# Mutating a nanobody against Actinomyces graevenitzii acylphosphatase

The target is acylphosphatase from Actinomyces graevenitzii.

Target sequence: MRGIHAYISGRVQGVGFRYSCHQEALKYQLSGSVRNLDDGRVEVWAAGDSALMARFITWLGHGPRWAHVTDVELRELSQVQTELLRRQGEFKYGN

Starting nanobody, numbered sequentially along the chain: QVQLVESGGGLVQAGGSLRLSCAASGFDFSLSIMAWYRQAPGKEREWVAAILWGDGSTRYADSVKGRFTISRDNAKNTVYLQMNSLKPEDTAVYYCNVRYYGSSLKWLNYWGQGTQVTVSA

Folding the sequences together gives this model.
Amino acid sequence: MRGIHAYISGRVQGVGFRYSCHQEALKYQLSGSVRNLDDGRVEVWAAGDSALMARFITWLGHGPRWAHVTDVELRELSQVQTELLRRQGEFKYGN
Amino acid sequence: QVQLVESGGGLVQAGGSLRLSCAASGFDFSLSIMAWYRQAPGKEREWVAAILWGDGSTRYADSVKGRFTISRDNAKNTVYLQMNSLKPEDTAVYYCNVRYYGSSLKWLNYWGQGTQVTVSA
């Protein structure tokens, strides 16, 4: 099990990023959330299987059809934070 | 260990076409995004197109949409850039790029040596 906190930069708002991110997270059975930030970035929290997380992180660098991702800043979560996200049992679509 | 070898550049007249190839090795393709960038003299390197290797989905810069197509050949571990309706403004060195997720939560980023594309009026 692994948890991450990510900031995604680029043309990432107004392009369906949050919706597509939610669909990708469900595909990989991840718990967490996605939301738009006021500075134009997208914020993602995710927890789940380490191998499936690697695929999700790769997708974050690509984004949905109309996006252009220029940077993905990643931080690994503590075991406590990871477990709290895992116990949430869902991936929330915010804003 | 990572190797990216571009080919297919050359001189072409405006309105013509070229196909660039990038032969790739030394990384896990399923966790990679491959891309083409270009750099004209005196300008910053700019993104052109990208492909997520795993599902084949593509993205394009606005300046090349409808004219350029990025694609892959899984059997040959090769990425292509089909460039149609070429303009003098497309003149640049074209670089193959890979970004991929490393096991330590690091994005790793590698560049090829580049191939020259020259579009004459």
């Amino acid at each position: 099990m692994r948890g991450i906190h990510a900031y995604i930069s680029g043309r990432v708002q107004g392009v369906g990023f949050r919706y597509s991110c939610h669909q990708e997270a469900l595909k990989y059975q991840l718990s967490g959330s996605v939301r738009n930030l006021d500075d134009g970035r997208v914020e993602v929290w995710a927890a789940g299987d380490s191998a499936l997380m690697a695929r999700f992180i790769t997708w974050l660098g690509h984004g949905p059809r109309w996006a252009h991702v220029t940077d993905v800043e990643l931080r690994e979560l503590s075991q406590v934070q990871t477990e709290l996200l895992r116990r949430q049992g869902e991936f929330k679509y915010g804003n | 260990q990572v190797q990216l070898v571009e080919s297919g550049g050359g001189l072409v007249q405006a309105g013509g076409s070229l196909r660039l190839s990038c032969a790739a090795s030394g990384f896990d393709f399923s966790l990679s995004i491959m891309a083409w960038y270009r750099q004209a003299p005196g300008k910053e390197r700019e993104w052109v197109a990208a492909i997520l290797w795993g599902d084949g989905s593509t993205r394009y810069a606005d300046s090349v949409k409808g004219r350029f197509t990025i694609s892959r050949d899984n059997a040959k571990n090769t990425v292509y850039l089909q460039m149609n309706s070429l303009k003098p403004e497309d003149t640049a060195v074209y670089y193959c790029n890979v970004r991929y997720y490393g096991s330590s939560l690091k994005w790793l980023n590698y560049w090829g040596q580049g191939t020259q594309v020259t579009v004459s009026a």

All structures here are computed rather than measured, so every effect on binding is a prediction.

## Round 1: A50→S

Binder A50, in CDR2, grazes H62 on a target helix. With serine in its place, predicted binding to the target rises. S50 makes the same marginal contact, so the contacts do not explain the gain, although a small hydroxyl may suit the polar histidine ring. The mutation is carried forward.

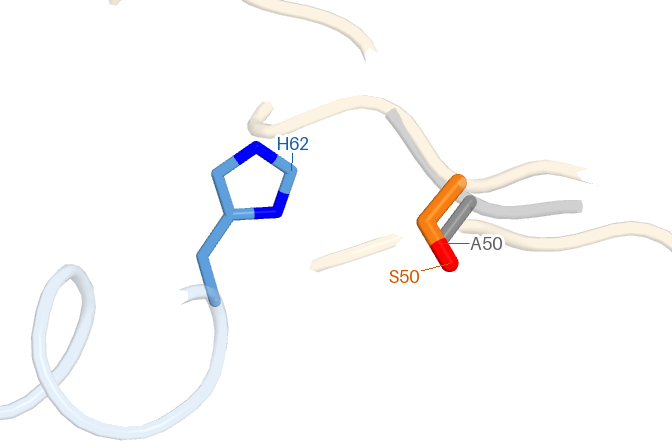
A50→S beside target H62, with the old side chain in gray, the new one in orange and the target in blue. Throughout, dashed lines are the polar contacts of just the one model drawn; only those that persist from model to model count as bonds in the text.

## Round 2: S30→D

Binder S30, in CDR1, has no lasting contact with the target. S30→D yields a binder expected to grip the target more firmly than the running best. D30 just reaches target R55, and attraction between their opposite charges is a plausible cause. The running best now carries S50 and D30.

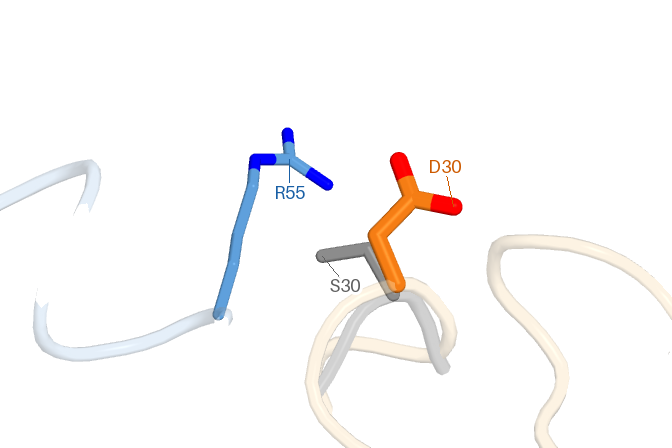
S30→D shown with target R55.

## Round 3: L31→M

Binder L31, in CDR1, rests against A54 and R55 of the target helix. In silico, L31→M should lower affinity for the target, and leucine stays. Methionine meets the same residues, so any explanation is tentative: its more flexible chain may cost more to hold still while reaching no new partner.

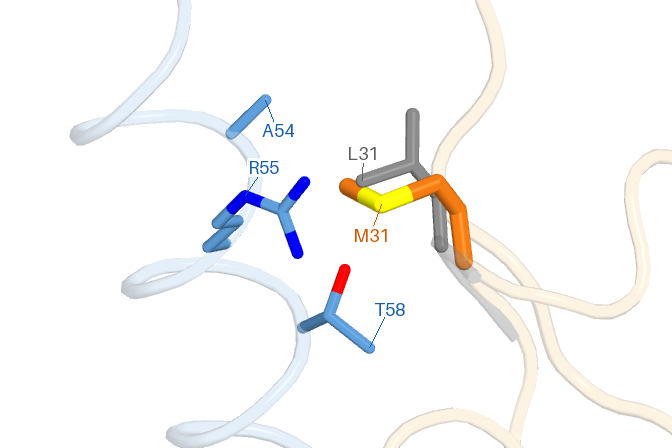
L31→M shown with target A54, R55 and T58.

## Round 4: S32→G

Binder S32, also in CDR1, brushes T58 on the target helix. Modelled binding after S32→G is weaker, and the mutation is dropped. Glycine keeps the faint contact with T58. Removing the side chain may loosen the loop, which has to position binder L31 and I33 on either side.

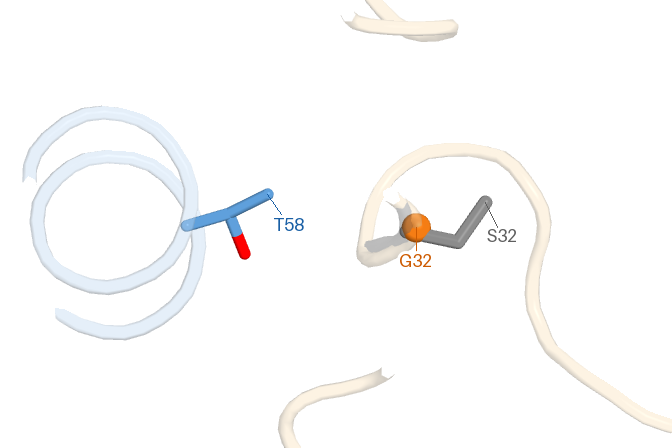
S32→G next to target T58.

## Round 5: L31→F

Phenylalanine replaces the binder leucine that lies against target A54 and R55. Computed binding drops, so L31 is retained. The ring contacts the same pair of residues. Taken with methionine, this suggests that hydrophobicity alone is not enough here and that the compact, branched shape of leucine fits the helix surface better.

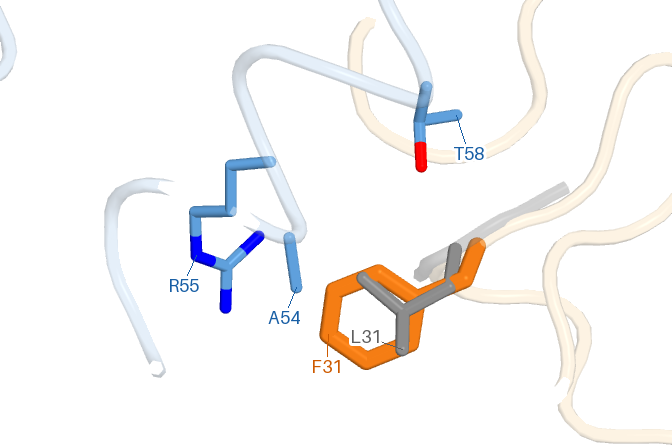
L31→F alongside target A54, R55 and T58.

## Round 6: L31→M + Y101→F + W107→Y

Besides binder L31, which contacts target A54 and R55, this round alters two CDR3 aromatics. Y101 hydrogen bonds to target R2 and lies against A54, I57 and L74, while W107 covers target I57, T58, G61 and V72. The combination yields a binder predicted to grip far less firmly than the running best, and it is discarded.

The variant cannot be placed reliably on the target, so its contacts are unknown. L31→M is unfavorable alone, but the share of each mutation in this larger loss cannot be separated.

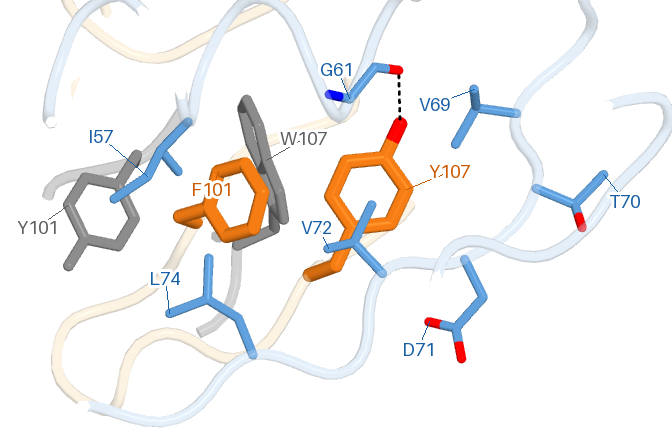
W107→Y and Y101→F with target I57, G61, V69, T70, D71, V72 and L74.

## Round 7: L52→N

Binder L52, in CDR2, leans on target H62. In the model, L52→N should reduce affinity, and leucine is kept. Asparagine still meets H62, and binder S50 gains a hydrogen bond to it. However, binder S57 loses its backbone hydrogen bond to that histidine, and binder Y101 leaves target A54. A polar amide is probably a poorer cover for the ring than leucine.

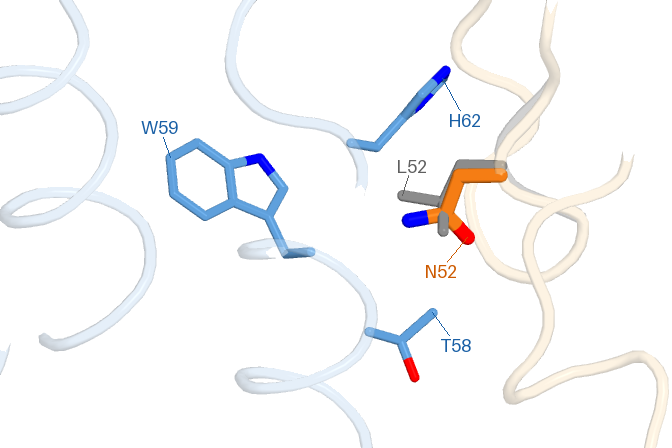
L52→N with target T58, W59 and H62.

## Round 8: S32→E

Glutamate replaces binder S32, which lightly contacts target T58. Predicted binding after this mutation is weaker, so serine remains.

E32 finds no stable partner, and contacts change elsewhere. Binder D30 and D62 gain salt bridges to target R55 and R11, respectively, and binder L31 reaches target T58. Against that, binder Y101 loses target R2 and A54, and binder W107 loses target T58. The new salt bridges apparently do not make up for the disturbance to CDR3.

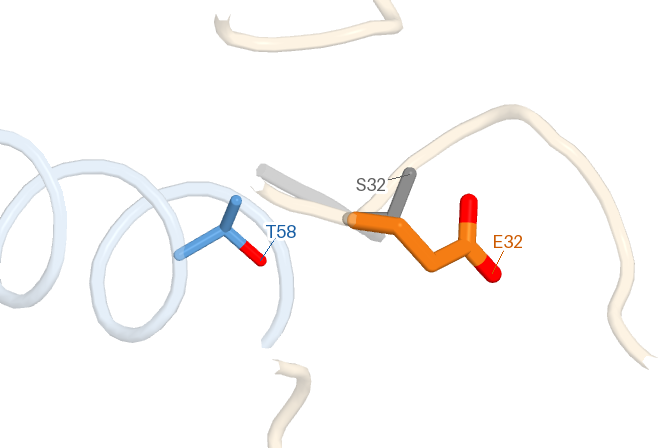
S32→E near target T58.

## Round 9: D30→R + I51→S + Y101→Q

Binder D30 grazes target R55, and I51 in CDR2 grazes target H62. Binder Y101 engages target R2, A54, I57 and L74. Given these mutations, modelled binding drops sharply, and none is kept.

No dependable bound arrangement emerges. Arginine could repel target R55, serine could weaken the packing beneath CDR2, and glutamine gives up an aromatic surface, but the round isolates none of these effects.

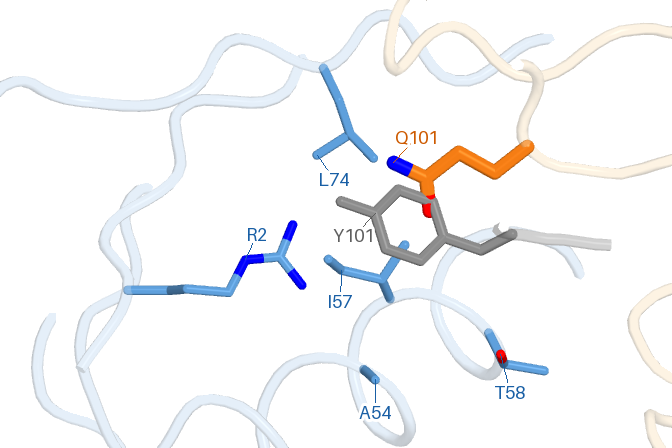
Y101→Q with target R2, A54, I57, T58 and L74.

## Round 10: S32→Y + R59→D + L105→Y

Binder S32 brushes target T58, and L105 in CDR3 rests on target E76. Binder R59, in CDR2, runs along target H62, P64 and R65 and hydrogen bonds to the backbone of G63 and P64. The mutations yield a binder expected to hold the target far less firmly than the running best, which stands.

The model finds no convincing complex. Aspartate lacks the reach and hydrogen bond donors of arginine and may lose hold of the target loop, though either bulky tyrosine could also contribute.

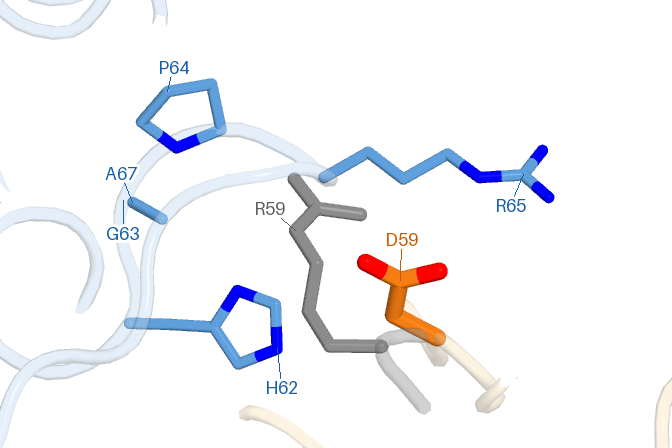
R59→D with target H62, G63, P64, R65 and A67.

## Round 11: S32→N

Asparagine takes the place of binder S32, at the edge of target T58. In silico, S32→N should lower affinity greatly, and it is not adopted. N32 keeps the slight contact, while binder Y101 loses target A54, which seems too little to explain so large a drop. Since glycine and glutamate also fare worse, serine may support the shape of CDR1 in a way these alternatives cannot.

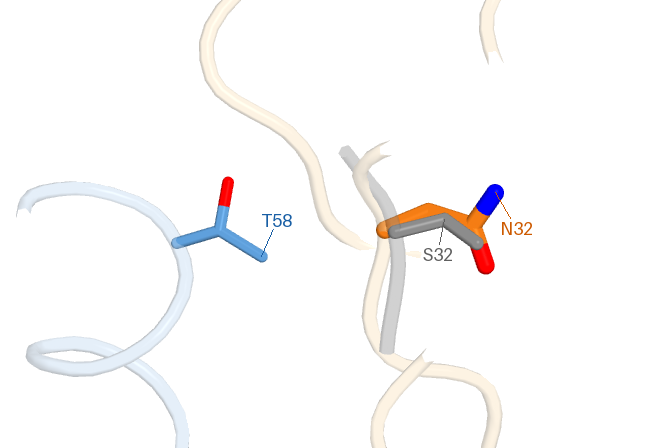
S32→N beside target T58.

## Round 12: R99→P

Binder R99, in CDR3, donates a hydrogen bond to the backbone of target G61. Computed binding after R99→P is much weaker, and arginine stays. The variant has no trustworthy position on the target. Proline cannot donate that bond, and its ring restricts the backbone, so it may also distort CDR3.

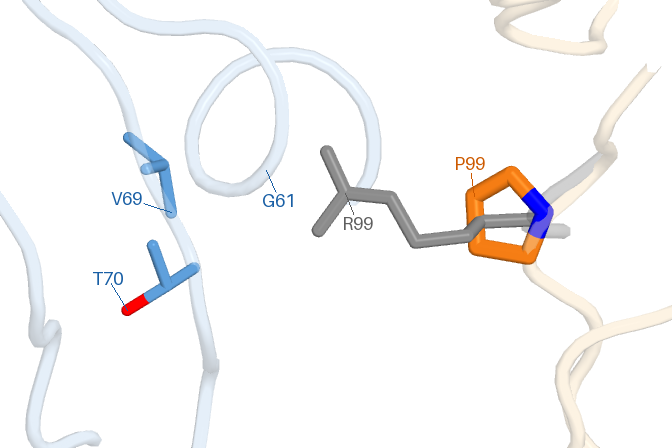
R99→P, laid onto the earlier design's pose, with target G61, V69 and T70.

## Round 13: R99→T

The same binder arginine, bonded to the backbone of target G61, becomes threonine. Predicted binding falls steeply, leaving the running best unchanged. T99 makes no persistent target contact. Because threonine lacks the backbone restriction of proline, the two results together suggest that losing the long, charged side chain is itself costly.

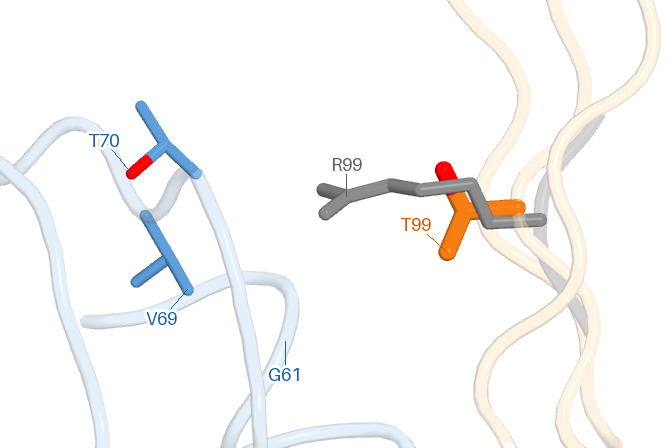
R99→T with target G61, V69 and T70.

## Round 14: I33→V

Binder I33, in CDR1, sits against target G61 and H62 at the end of the helix. I33→V yields a binder modelled to grip less firmly than the running best, so it is set aside. Valine only skims target T58, G61 and H62, although binder R99 gains a hydrogen bond to the backbone of target V69. Being one carbon smaller, valine probably leaves this space underfilled.

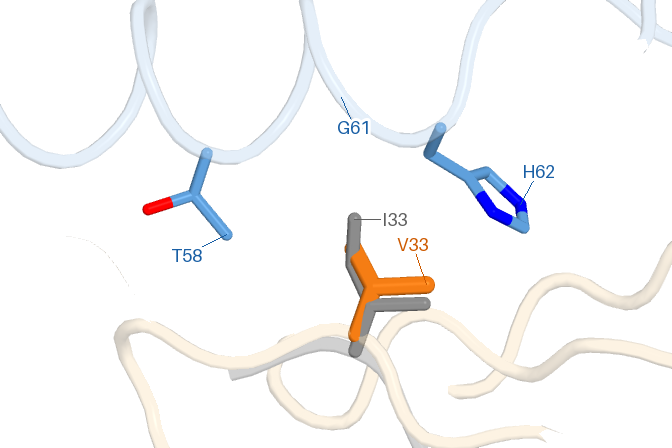
I33→V with target T58, G61 and H62.

## Round 15: Y101→S

Binder Y101 hydrogen bonds to target R2 and spans A54 and I57 on the helix and L74 on a strand. By prediction, Y101→S should lower affinity, and it is not retained. Serine makes only glancing contact with target I57 and L74, while binder S103 gains a backbone hydrogen bond to target R2. That bond seemingly cannot replace a ring covering hydrophobic side chains.

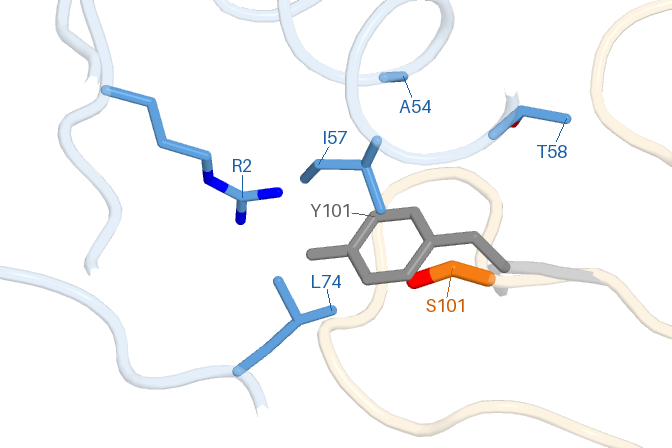
Y101→S with target R2, A54, I57, T58 and L74.

## Round 16: D30→Q + R59→L + Y101→L

Binder D30 lies just within reach of target R55, binder R59 holds the target stretch from H62 to R65, and binder Y101 contacts target R2, A54, I57 and L74. Expected binding after these mutations is far weaker, and all are dropped.

The complex is too uncertain to assign contacts. The mutations remove a negative charge, the donors of arginine and an aromatic ring, and any of these losses might matter.

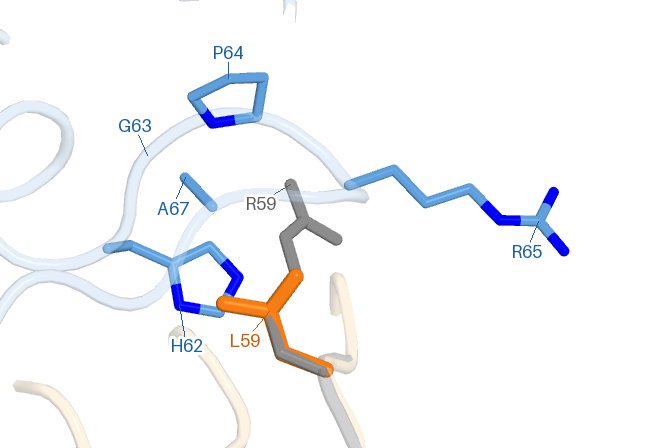
R59→L, overlaid on the earlier design's pose, with target H62, G63, P64, R65 and A67.

## Round 17: I33→L

Binder I33, in contact with target G61 and H62, becomes its isomer leucine. Computed binding drops a long way, so isoleucine remains. L33 meets both residues, and binder L31 even gains a backbone hydrogen bond to target T58, so the contacts do not account for the loss. Together with the valine result, it hints that both the size and the branching of isoleucine matter.

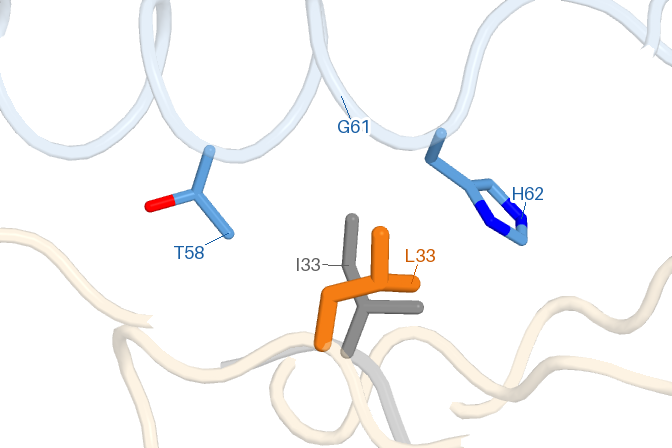
I33→L with target T58, G61 and H62.

## Round 18: Y101→F + G102→D + W107→Y

In CDR3, binder Y101 contacts target R2, A54, I57 and L74, binder G102 has no steady partner, and binder W107 covers target I57, T58, G61 and V72. The mutations yield a binder predicted to grip more firmly than the running best, and all three are kept.

The binder shifts on the target. F101 lies against target I57, G61 and V72, while D102 makes no stable contact. Y107 hydrogen bonds to the backbone of target G61 and lies along G61, V69, T70, D71 and V72. Binder I33 gains target T58, and binder S50 both presses against and hydrogen bonds to target H62. In exchange, binder L31 leaves target R55, framework W47 leaves target H68, and binder S57 loses its backbone bond to target H62.

The two rings may fit better between helix and strand in this arrangement. Yet the same pair fares far worse in round 6, where it accompanies L31→M instead of G102→D. Its value therefore appears to depend on context, and no single mutation can take the credit.

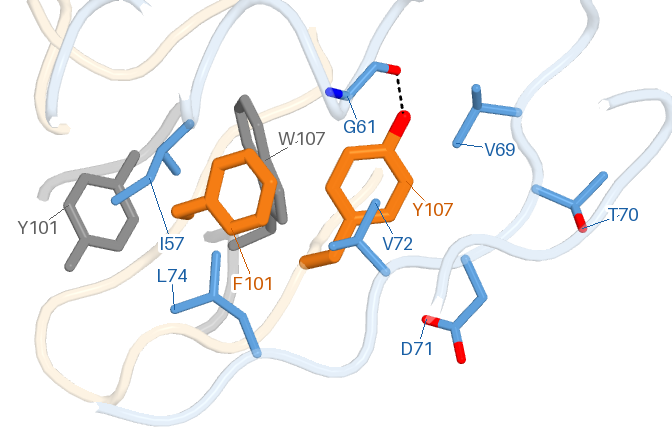
W107→Y and Y101→F among target I57, G61, V69, T70, D71, V72 and L74.

## S30→D + A50→S + Y101→F + G102→D + W107→Y

The best design overall combines the mutations of rounds 1, 2 and 18. It is predicted to bind far more strongly than the starting nanobody, and its interface is modelled with confidence.

Final sequence: QVQLVESGGGLVQAGGSLRLSCAASGFDFDLSIMAWYRQAPGKEREWVASILWGDGSTRYADSVKGRFTISRDNAKNTVYLQMNSLKPEDTAVYYCNVRYFDSSLKYLNYWGQGTQVTVSA

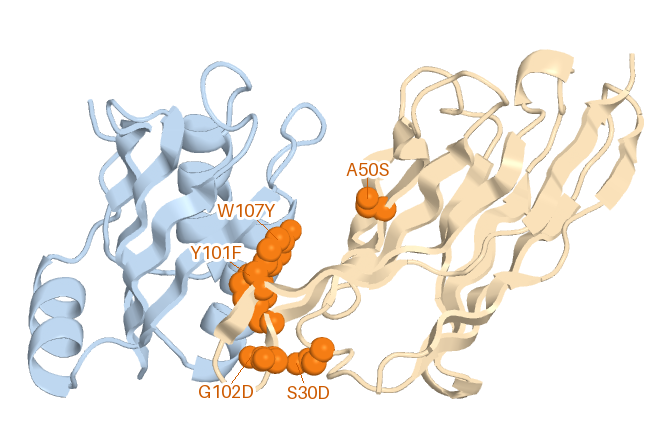
The whole final complex, with the target in pale blue, the binder in pale orange and side chains that differ from the start as orange spheres.

The predictions favor a binder that covers the target helix from A54 to H62 with closely fitted aliphatic side chains. Binder L31 meets target A54, I33 meets target T58, G61 and H62, and L52 meets target T58, W59 and H62. Aromatic rings at binder positions 101 and 107 extend this cover toward target V69 through V72, best as phenylalanine and tyrosine in the company of D102, while binder L105 rests on target L74.

Around this core, the predictions favor an aspartate at binder position 30 for a salt bridge with target R55, and a serine at 50 for a hydrogen bond with target H62. Binder R59 also lies against that histidine, though it is never mutated alone. Framework W47 and D62, both untested, engage target R65 through packing and a salt bridge, respectively.

The predictions disfavor methionine or phenylalanine at binder position 31, even close relatives of isoleucine at 33, a polar amide at 52 and a small serine at 101. They also favor keeping S32 and R99: neither is among the main contacts of the final complex, but every replacement tried weakens predicted binding.